# Nanobody designs against a HicB family antitoxin

The target is a bacterial type II toxin-antitoxin system HicB family antitoxin.

Target sequence: MSHKFTAIVQQHGPFWIGWIVEVPGVNGQGSTRRELLDSLRSALRQTLEMNRDDALAAAEPPYEQEMIEVEAP

Starting nanobody, numbered sequentially: QVQLQESGGGLVQAGGSLRLSCAASGGDLPLLVMAWFRQAPGKAREFAAGISLVPPRTDYEDSVKGRFTISRDNAKNTMYLQMNSLKPEDTAVYYCAAAPVGYGSGSLSGVKYDYWGKGTQVTVSS

Modelled complex:
Amino acid sequence: MSHKFTAIVQQHGPFWIGWIVEVPGVNGQGSTRRELLDSLRSALRQTLEMNRDDALAAAEPPYEQEMIEVEAP
Amino acid sequence: QVQLQESGGGLVQAGGSLRLSCAASGGDLPLLVMAWFRQAPGKAREFAAGISLVPPRTDYEDSVKGRFTISRDNAKNTMYLQMNSLKPEDTAVYYCAAAPVGYGSGSLSGVKYDYWGKGTQVTVSS
Repeated sequence: MSHKFTAIVQQHGPFWIGWIVEVPGVNGQGSTRRELLDSLRSALRQTLEMNRDDALAAAEPPYEQEMIEVEAP
Repeated sequence: QVQLQESGGGLVQAGGSLRLSCAASGGDLPLLVMAWFRQAPGKAREFAAGISLVPPRTDYEDSVKGRFTISRDNAKNTMYLQMNSLKPEDTAVYYCAAAPVGYGSGSLSGVKYDYWGKGTQVTVSS
């Protein structure tokens, strides 16, 4: 399921750099704006998958999972 | 091909100051996160200070906070560590570390740095 995240993007010399506001540690660079955004999407997906996998592996049974929704700020 | 070269280490009396420099060369991509680590004799290497361009921020290990200041000159591709009020326990080899991205961590201490300098000795006498 896709989610919306906020990317900050900046030019830095001949490069584009940026990060994802909502997920610490997701950042990237590229030679074009499009390449930067593709890099951020890839890094974000990997980070979300890794964080989910790590948290689930740390859970000791018995436990349950619940889905919750929050409204955007 | 990225090479990091530290300078500015030396011998100083307690209460004194030193300024370390780390010059980066040889890469095609900007180094978006940089840090100083230090290793005292017989101890593990530990994070001292870090600086990021993405987002712009600095992080410090608690024992150096308020005494050390990390900064960066992007035009010279050089990072600095201003060390004030030095104590004997600051004695260590100081290593420069850098990465093109700070993937996987919200803390600069937890970033996996790709490039490392050879270190510069800082010795603080009582």

All structures and changes in binding described here come from computation, not measurement.

## Contacts across the three binding loops

Trial 1 combines Asp28Phe, Pro55Leu and Tyr103Ser, and predicted binding is weaker than for the starting design. Originally, Asp28 in CDR1 grazes target Phe15, Pro55 in CDR2 rests on target Trp19, and Tyr103 in CDR3 lies against target Ala43 and Gln46, hydrogen bonding to the latter. The variant cannot be placed reliably, but serine is probably too short to cover the tyrosine's helical patch.

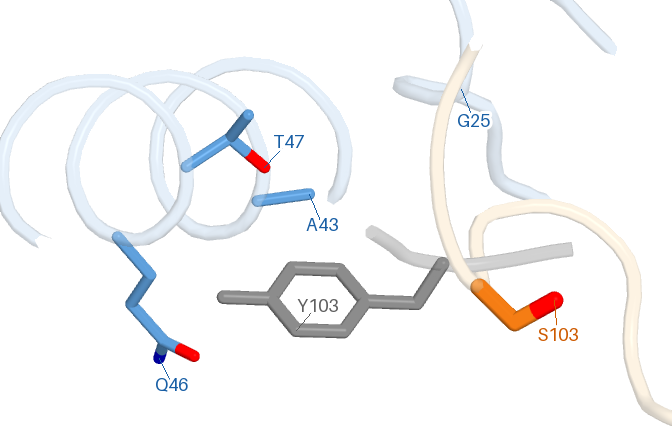
Tyr103Ser, overlaid on the earlier pose, near target Ala43 and Gln46, with the old side chain gray, the new one orange and target residues blue. Each close-up shows one of several predicted models, with close polar atoms joined by dashes; the description keeps to bonds found in a majority of the models.

In trial 2, Leu53Phe, Gly102Ser and Gly106Arg are expected to reduce affinity. Leu53 only brushes target Gln10, His12, Ile17 and Trp19, the Gly102 backbone hydrogen bonds to target Asn27, and Gly106 skims target Pro24 and Gly25. All three replacements add bulk, though without a dependable model no clash can be identified.

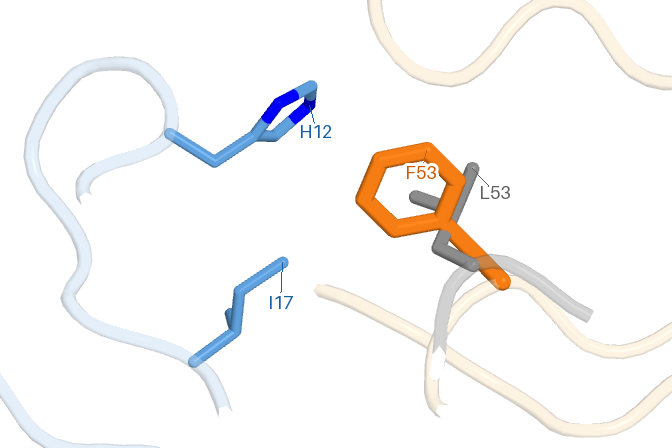
Leu53Phe beside target His12 and Ile17.

Trial 3 pairs Pro30Leu with Pro100Glu, and the modelled interaction gets weaker. Both prolines form backbone hydrogen bonds to target Gln29, and Pro30 also sits against target His12, Phe15 and Gln29. The new arrangement is uncertain; removing both rigid rings may loosen the loops around that glutamine.

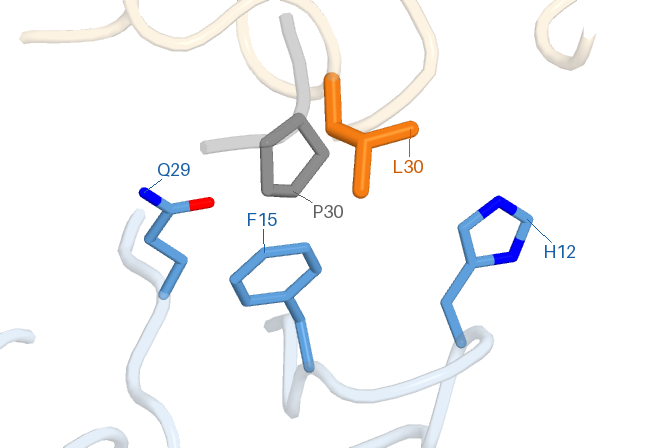
Pro30Leu with target His12, Phe15 and Gln29.

## The target strand from Asn27 to Gln29 and its neighbours

Pro100Ser and Gly102Leu, in trial 4, are predicted to be tolerated, with little net change. Leu102 keeps the backbone bond to target Asn27, so glycine appears dispensable there, while Ser100 loses the bond to target Gln29. Binder Pro30 gives up its own Gln29 bond and trades target His12 for Ile17. Val101 leaves target Asn27, and Ser105 gains target Pro24. These shifts may offset one another, and the starting design is retained.

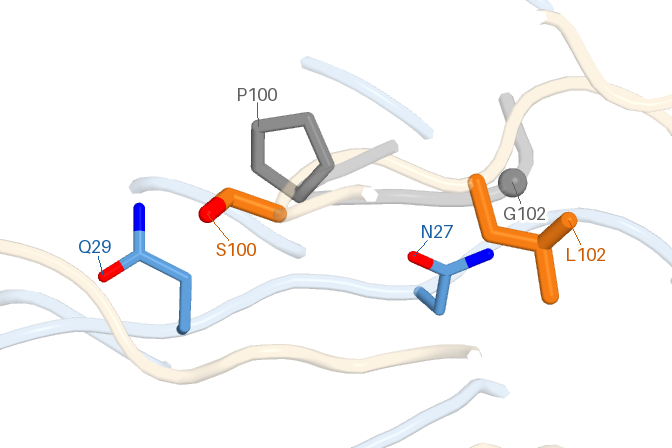
Gly102Leu and Pro100Ser with target Asn27 and Gln29.

With Leu29Arg, Ser52Thr and Gly102Pro in trial 5, predicted binding is weaker. Binder Leu29 had lain against target Phe15 and Gln29, while Ser52 had no steady partner. No clear binding mode emerges. Proline restricts the backbone and lacks an amide hydrogen, which could disrupt the bond from position 102 to target Asn27.

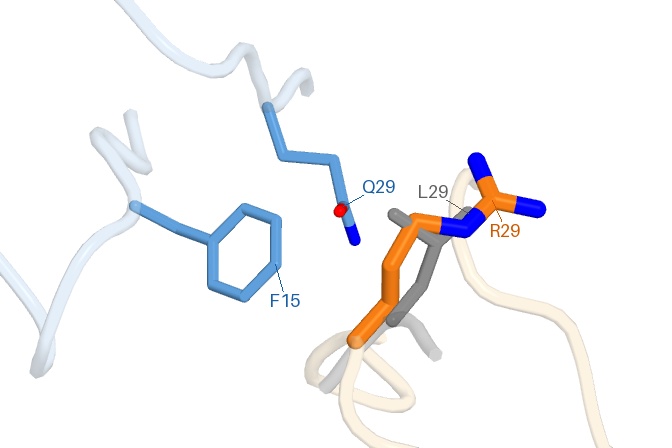
Leu29Arg near target Phe15 and Gln29.

Trial 6 introduces Leu53Ile, Val101Leu and Gly106Leu, together predicted to be damaging. Of the original residues, only Val101 is well engaged, against target Asn27 and Gly28. Leucine branches farther from the backbone and may fit that strand less well, but the variant's contacts are too uncertain to tell.

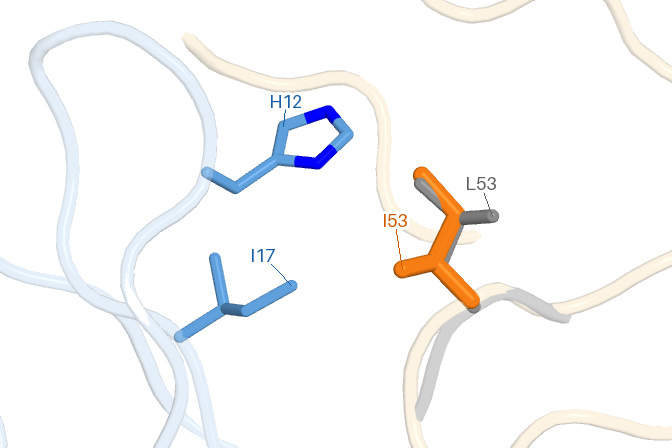
Leu53Ile next to target His12 and Ile17.

The modelled interaction also gets weaker in trial 7, with Pro30Tyr and Gly102Leu, and no trustworthy pose results. Since Leu102 was accommodated in trial 4, albeit with a different partner edit, suspicion falls on Tyr30. Its ring may be too large for the proline's place among target His12, Phe15 and Gln29.

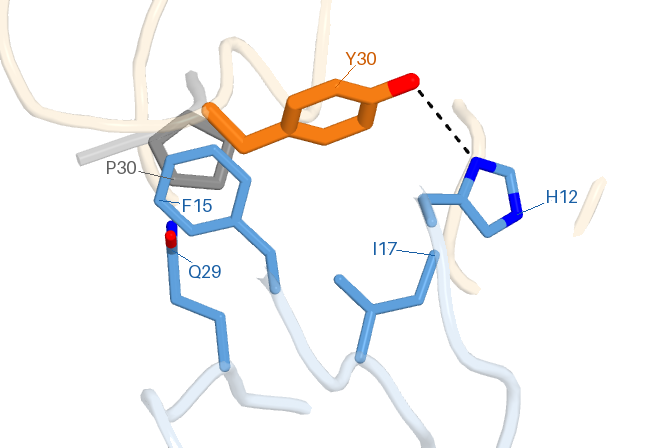
Pro30Tyr among target His12, Phe15, Ile17 and Gln29.

## CDR3 and the target helix

Trial 8 makes Leu53Phe, Val54Ile and Tyr103Asn, which are expected to reduce affinity. Binder Val54 nestles among target Ile17, Gly18, Trp19 and Asn27, where extra bulk at positions 53 and 54 could cause crowding. Asparagine also lacks the tyrosine's broad surface for target Ala43 and Gln46. The complex is too poorly defined to separate these possibilities.

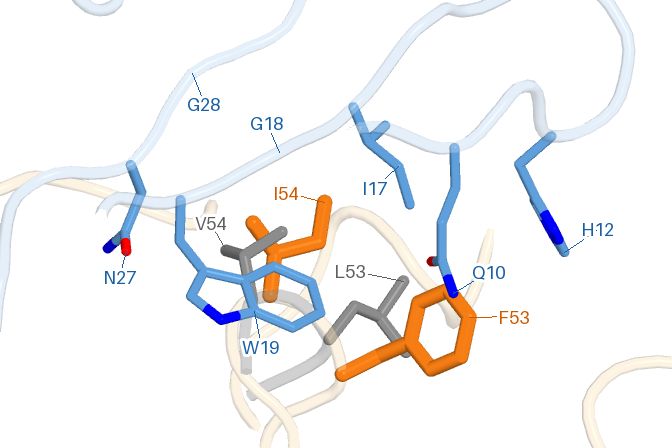
Val54Ile and Leu53Phe near target His12, Ile17, Trp19 and Asn27.

Pro30Leu and Tyr103Thr give weaker predicted binding in trial 9, again with no reliable placement. The edits affect both the CDR1 contact around target Phe15 and the CDR3 contact with the helix. Threonine keeps a hydroxyl but probably cannot reach target Gln46 as tyrosine does.

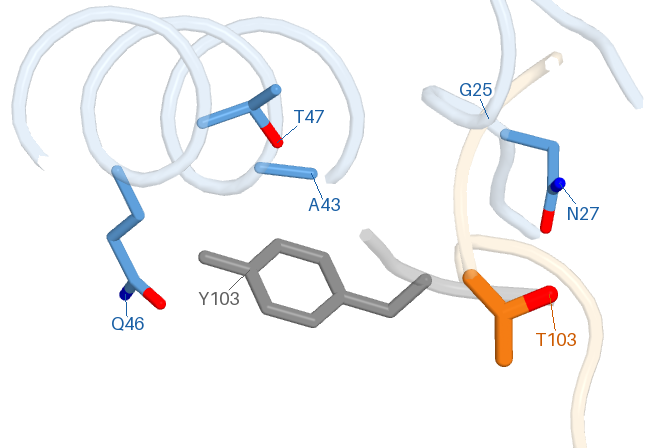
Tyr103Thr, overlaid on the earlier pose, near target Ala43, Gln46 and Thr47.

In trial 10, Gly102Gln, Gly106Asp and Gly110Arg make predicted binding stronger. Gln102 keeps the bond to target Asn27, adds backbone-to-backbone pairing with it and leans on target Gly25. Asp106 settles against target Pro24, whereas Arg110, like the glycine before it, has no steady contact. Binder Tyr103 loses its hydrogen bond to target Gln46 but reaches Met50, and binder Gly104 swaps a bond with target Gly25 for one with Thr47. Pro30 slips off target His12. Replacing flexible glycines may steady CDR3, though no single edit can be credited. All three are carried forward in the best design so far.

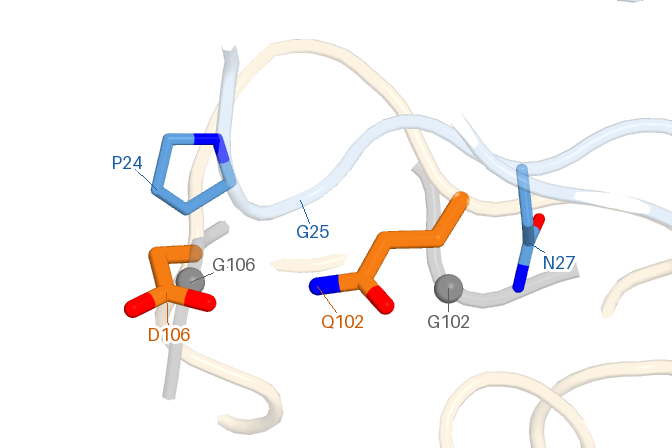
Gly102Gln and Gly106Asp with target Pro24, Gly25 and Asn27.

Trial 11 adds Leu29Ser, Pro55Asp and Tyr103Asn, and the modelled interaction gets much weaker, with no credible pose. Small polar groups replace the side chains that cover target Phe15, Trp19 and the helical patch of Ala43, Gln46 and Met50, respectively. Lost nonpolar contact is a likely cause.

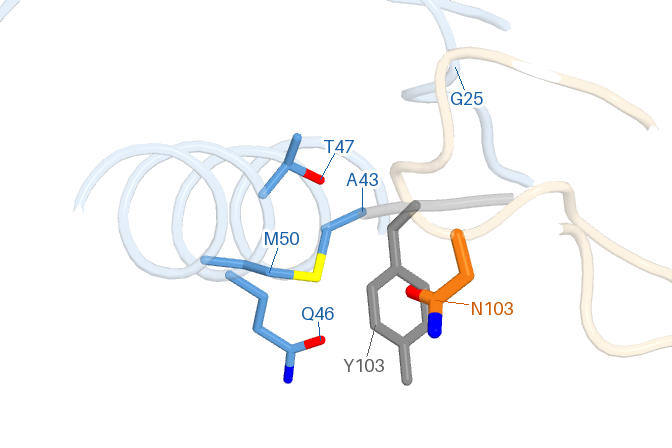
Tyr103Asn facing target Ala43, Gln46 and Met50.

## The target's sheet and adjoining loop

Leu32Phe and Gln102Lys, in trial 12, are predicted to be highly damaging. In the best design so far, Leu32 fits against target Ile17, Asn27, Gly28 and Gln29, while Gln102 pairs with the same strand. The variant's position is unresolved, but a rigid ring may crowd the strand, and lysine may put a charge where it is poorly solvated.

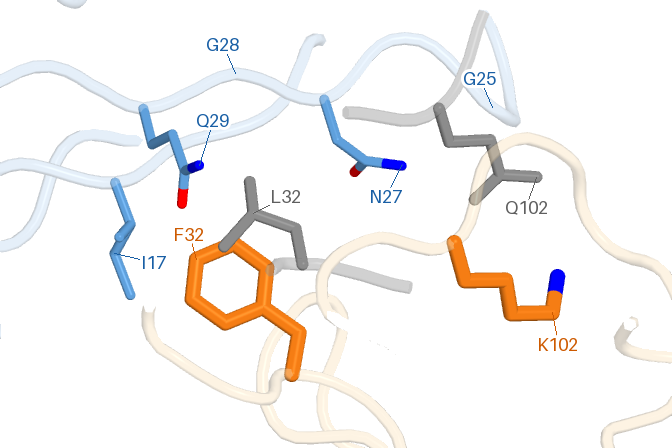
Leu32Phe and Gln102Lys with target Ile17, Gly25 and Asn27 to Gln29.

Trial 13 brings Leu29Met, Pro30Leu and Ser105Arg, and predicted binding is weaker. Binder Met29 keeps target Gln29 but loses Phe15. Leu30 retains Phe15 and the backbone bond to Gln29, and gains His12 while no longer lying against Gln29. Arg105 forms a salt bridge with target Asp54, where serine had only grazed Gly25, and binder Val101 leaves target Asn27. The salt bridge apparently does not make up for the other changes.

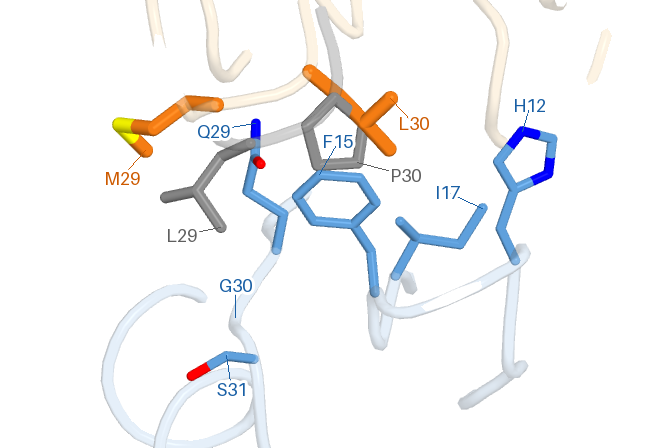
Pro30Leu and Leu29Met with target His12, Phe15 and Gln29.

In trial 14, Leu32Asn, Leu53Thr and Asp106Met are expected to reduce affinity sharply, and the complex cannot be modelled with confidence. Both leucines touch target Ile17 in the best design so far, so smaller polar residues probably leave it poorly covered. Methionine also replaces the aspartate resting on target Pro24.

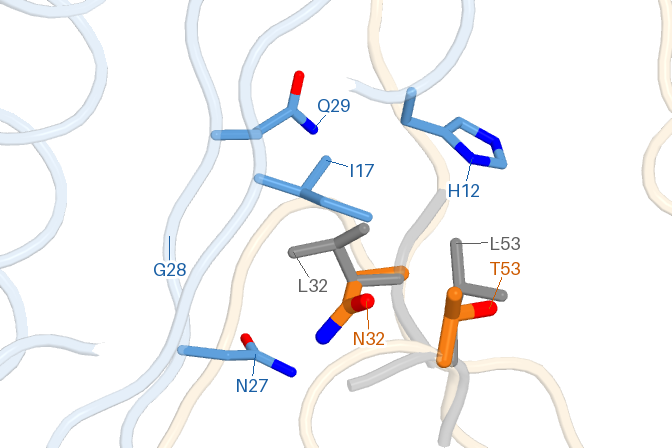
Leu32Asn and Leu53Thr, overlaid on the earlier pose, near target His12, Ile17 and Asn27.

Predicted binding is much weaker in trial 15, with Asp28Ala, Ser105Asn and Asp106Gly. Asp28 and Ser105 only skim target Phe15 and Gly25, respectively, while restoring glycine at 106 removes the side chain beside target Pro24. No firm pose is found, and these modest contacts hardly explain so large a drop; loop shape or the loss of two negative charges may matter.

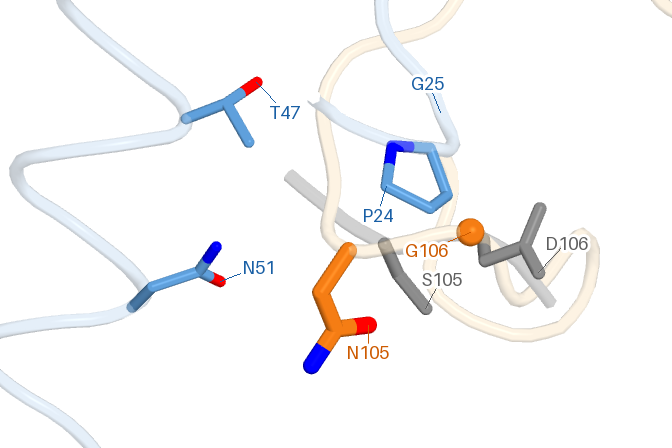
Asp106Gly and Ser105Asn near target Pro24, Gly25, Thr47 and Asn51.

## CDR1 and the surface around target Phe15

Trial 16 pairs Leu29Arg with Val101Ile, and the modelled interaction gets stronger. Binder Arg29 keeps the leucine's contacts with target Phe15 and Gln29, and Ile101 keeps the valine's with target Asn27 and Gly28. Pro30 regains target His12, while binder Leu32 and Val54 lose target Gln29 and Gly18, respectively. The contacts do not clearly explain the gain, although isoleucine adds surface while preserving valine's branching near the backbone. Both edits join the best design so far, suggesting that Arg29 alone does not account for trial 5.

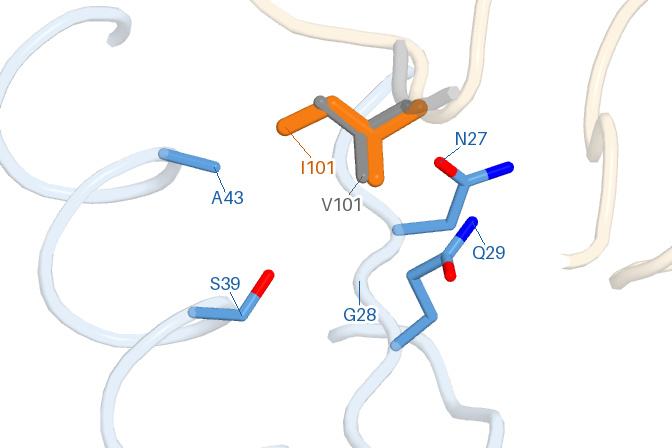
Val101Ile near target Asn27, Gly28, Ser39 and Ala43.

Arg29Tyr and Pro55His, in trial 17, are predicted to be severely damaging, leaving no convincing pose. Tyrosine replaces the flexible side chain beside target Phe15 and Gln29, and histidine replaces the proline on target Trp19. Proline rings stack well on aromatic faces and stiffen loops, so that loss is a plausible cause.

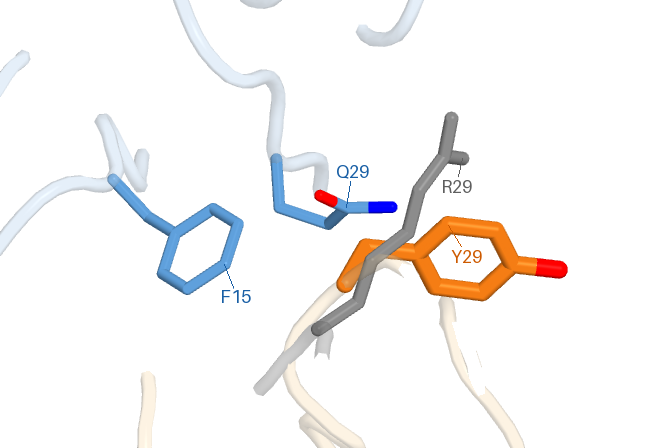
Arg29Tyr beside target Phe15 and Gln29.

In trial 18, Arg29His and Pro30Leu are expected to enhance affinity, and both are kept. Binder His29 only brushes target Phe15 and Gln29. Leu30 preserves the proline's contacts with target His12 and Phe15 and its backbone bond to Gln29, but no longer rests against Gln29. Leu32 loses target Ile17. These changes do not explain the gain. Leu30 also appears in three weaker variants, so its value likely depends on the accompanying residues.

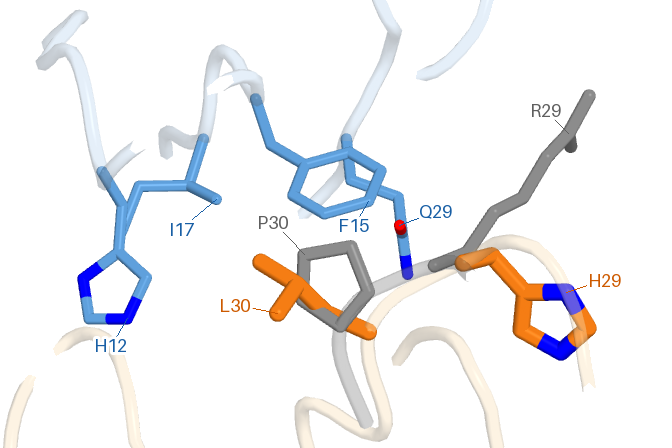
Pro30Leu and Arg29His with target His12, Phe15, Ile17 and Gln29.

## What the target wants from a binder

The best design overall carries Leu29His, Pro30Leu, Val101Ile, Gly102Gln, Gly106Asp and Gly110Arg. Its predicted binding is much stronger than that of the starting design, and its interface is modelled with moderate confidence.

Final sequence: QVQLQESGGGLVQAGGSLRLSCAASGGDHLLLVMAWFRQAPGKAREFAAGISLVPPRTDYEDSVKGRFTISRDNAKNTMYLQMNSLKPEDTAVYYCAAAPIQYGSDSLSRVKYDYWGKGTQVTVSS

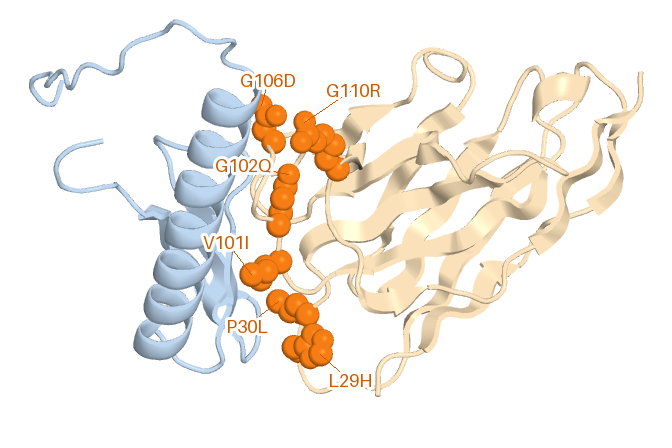
The final complex, with the target pale blue, the binder pale orange and side chains that differ from the start as orange spheres.

No edit was tested alone, so preferences at individual positions are inferences. The predictions favor backbone hydrogen bonds from binder positions 30 and 100 to target Gln29, 54 and 102 to Asn27, 103 to Gly25, and 104 to Thr47.

Around these bonds, they favor aliphatic side chains: Leu30 on target His12 and Phe15, Leu32 and Ile101 on target Asn27 and Gly28, Val54 on target Ile17 and Trp19, and Pro55 on Trp19. In CDR3, they favor neutral Gln102 against target Gly25, Asp106 beside target Pro24, and the large aromatic Tyr103 across target Ala43, Gln46 and Met50. Binder position 29 is more permissive, accommodating leucine, arginine or histidine.

The predictions weigh against small polar residues at 103, replacing Leu32, Leu53 or Pro55, tyrosine at 30, and proline or lysine at 102. They also suggest that a salt bridge to target Asp54 is not enough to justify disturbing the contacts on the sheet.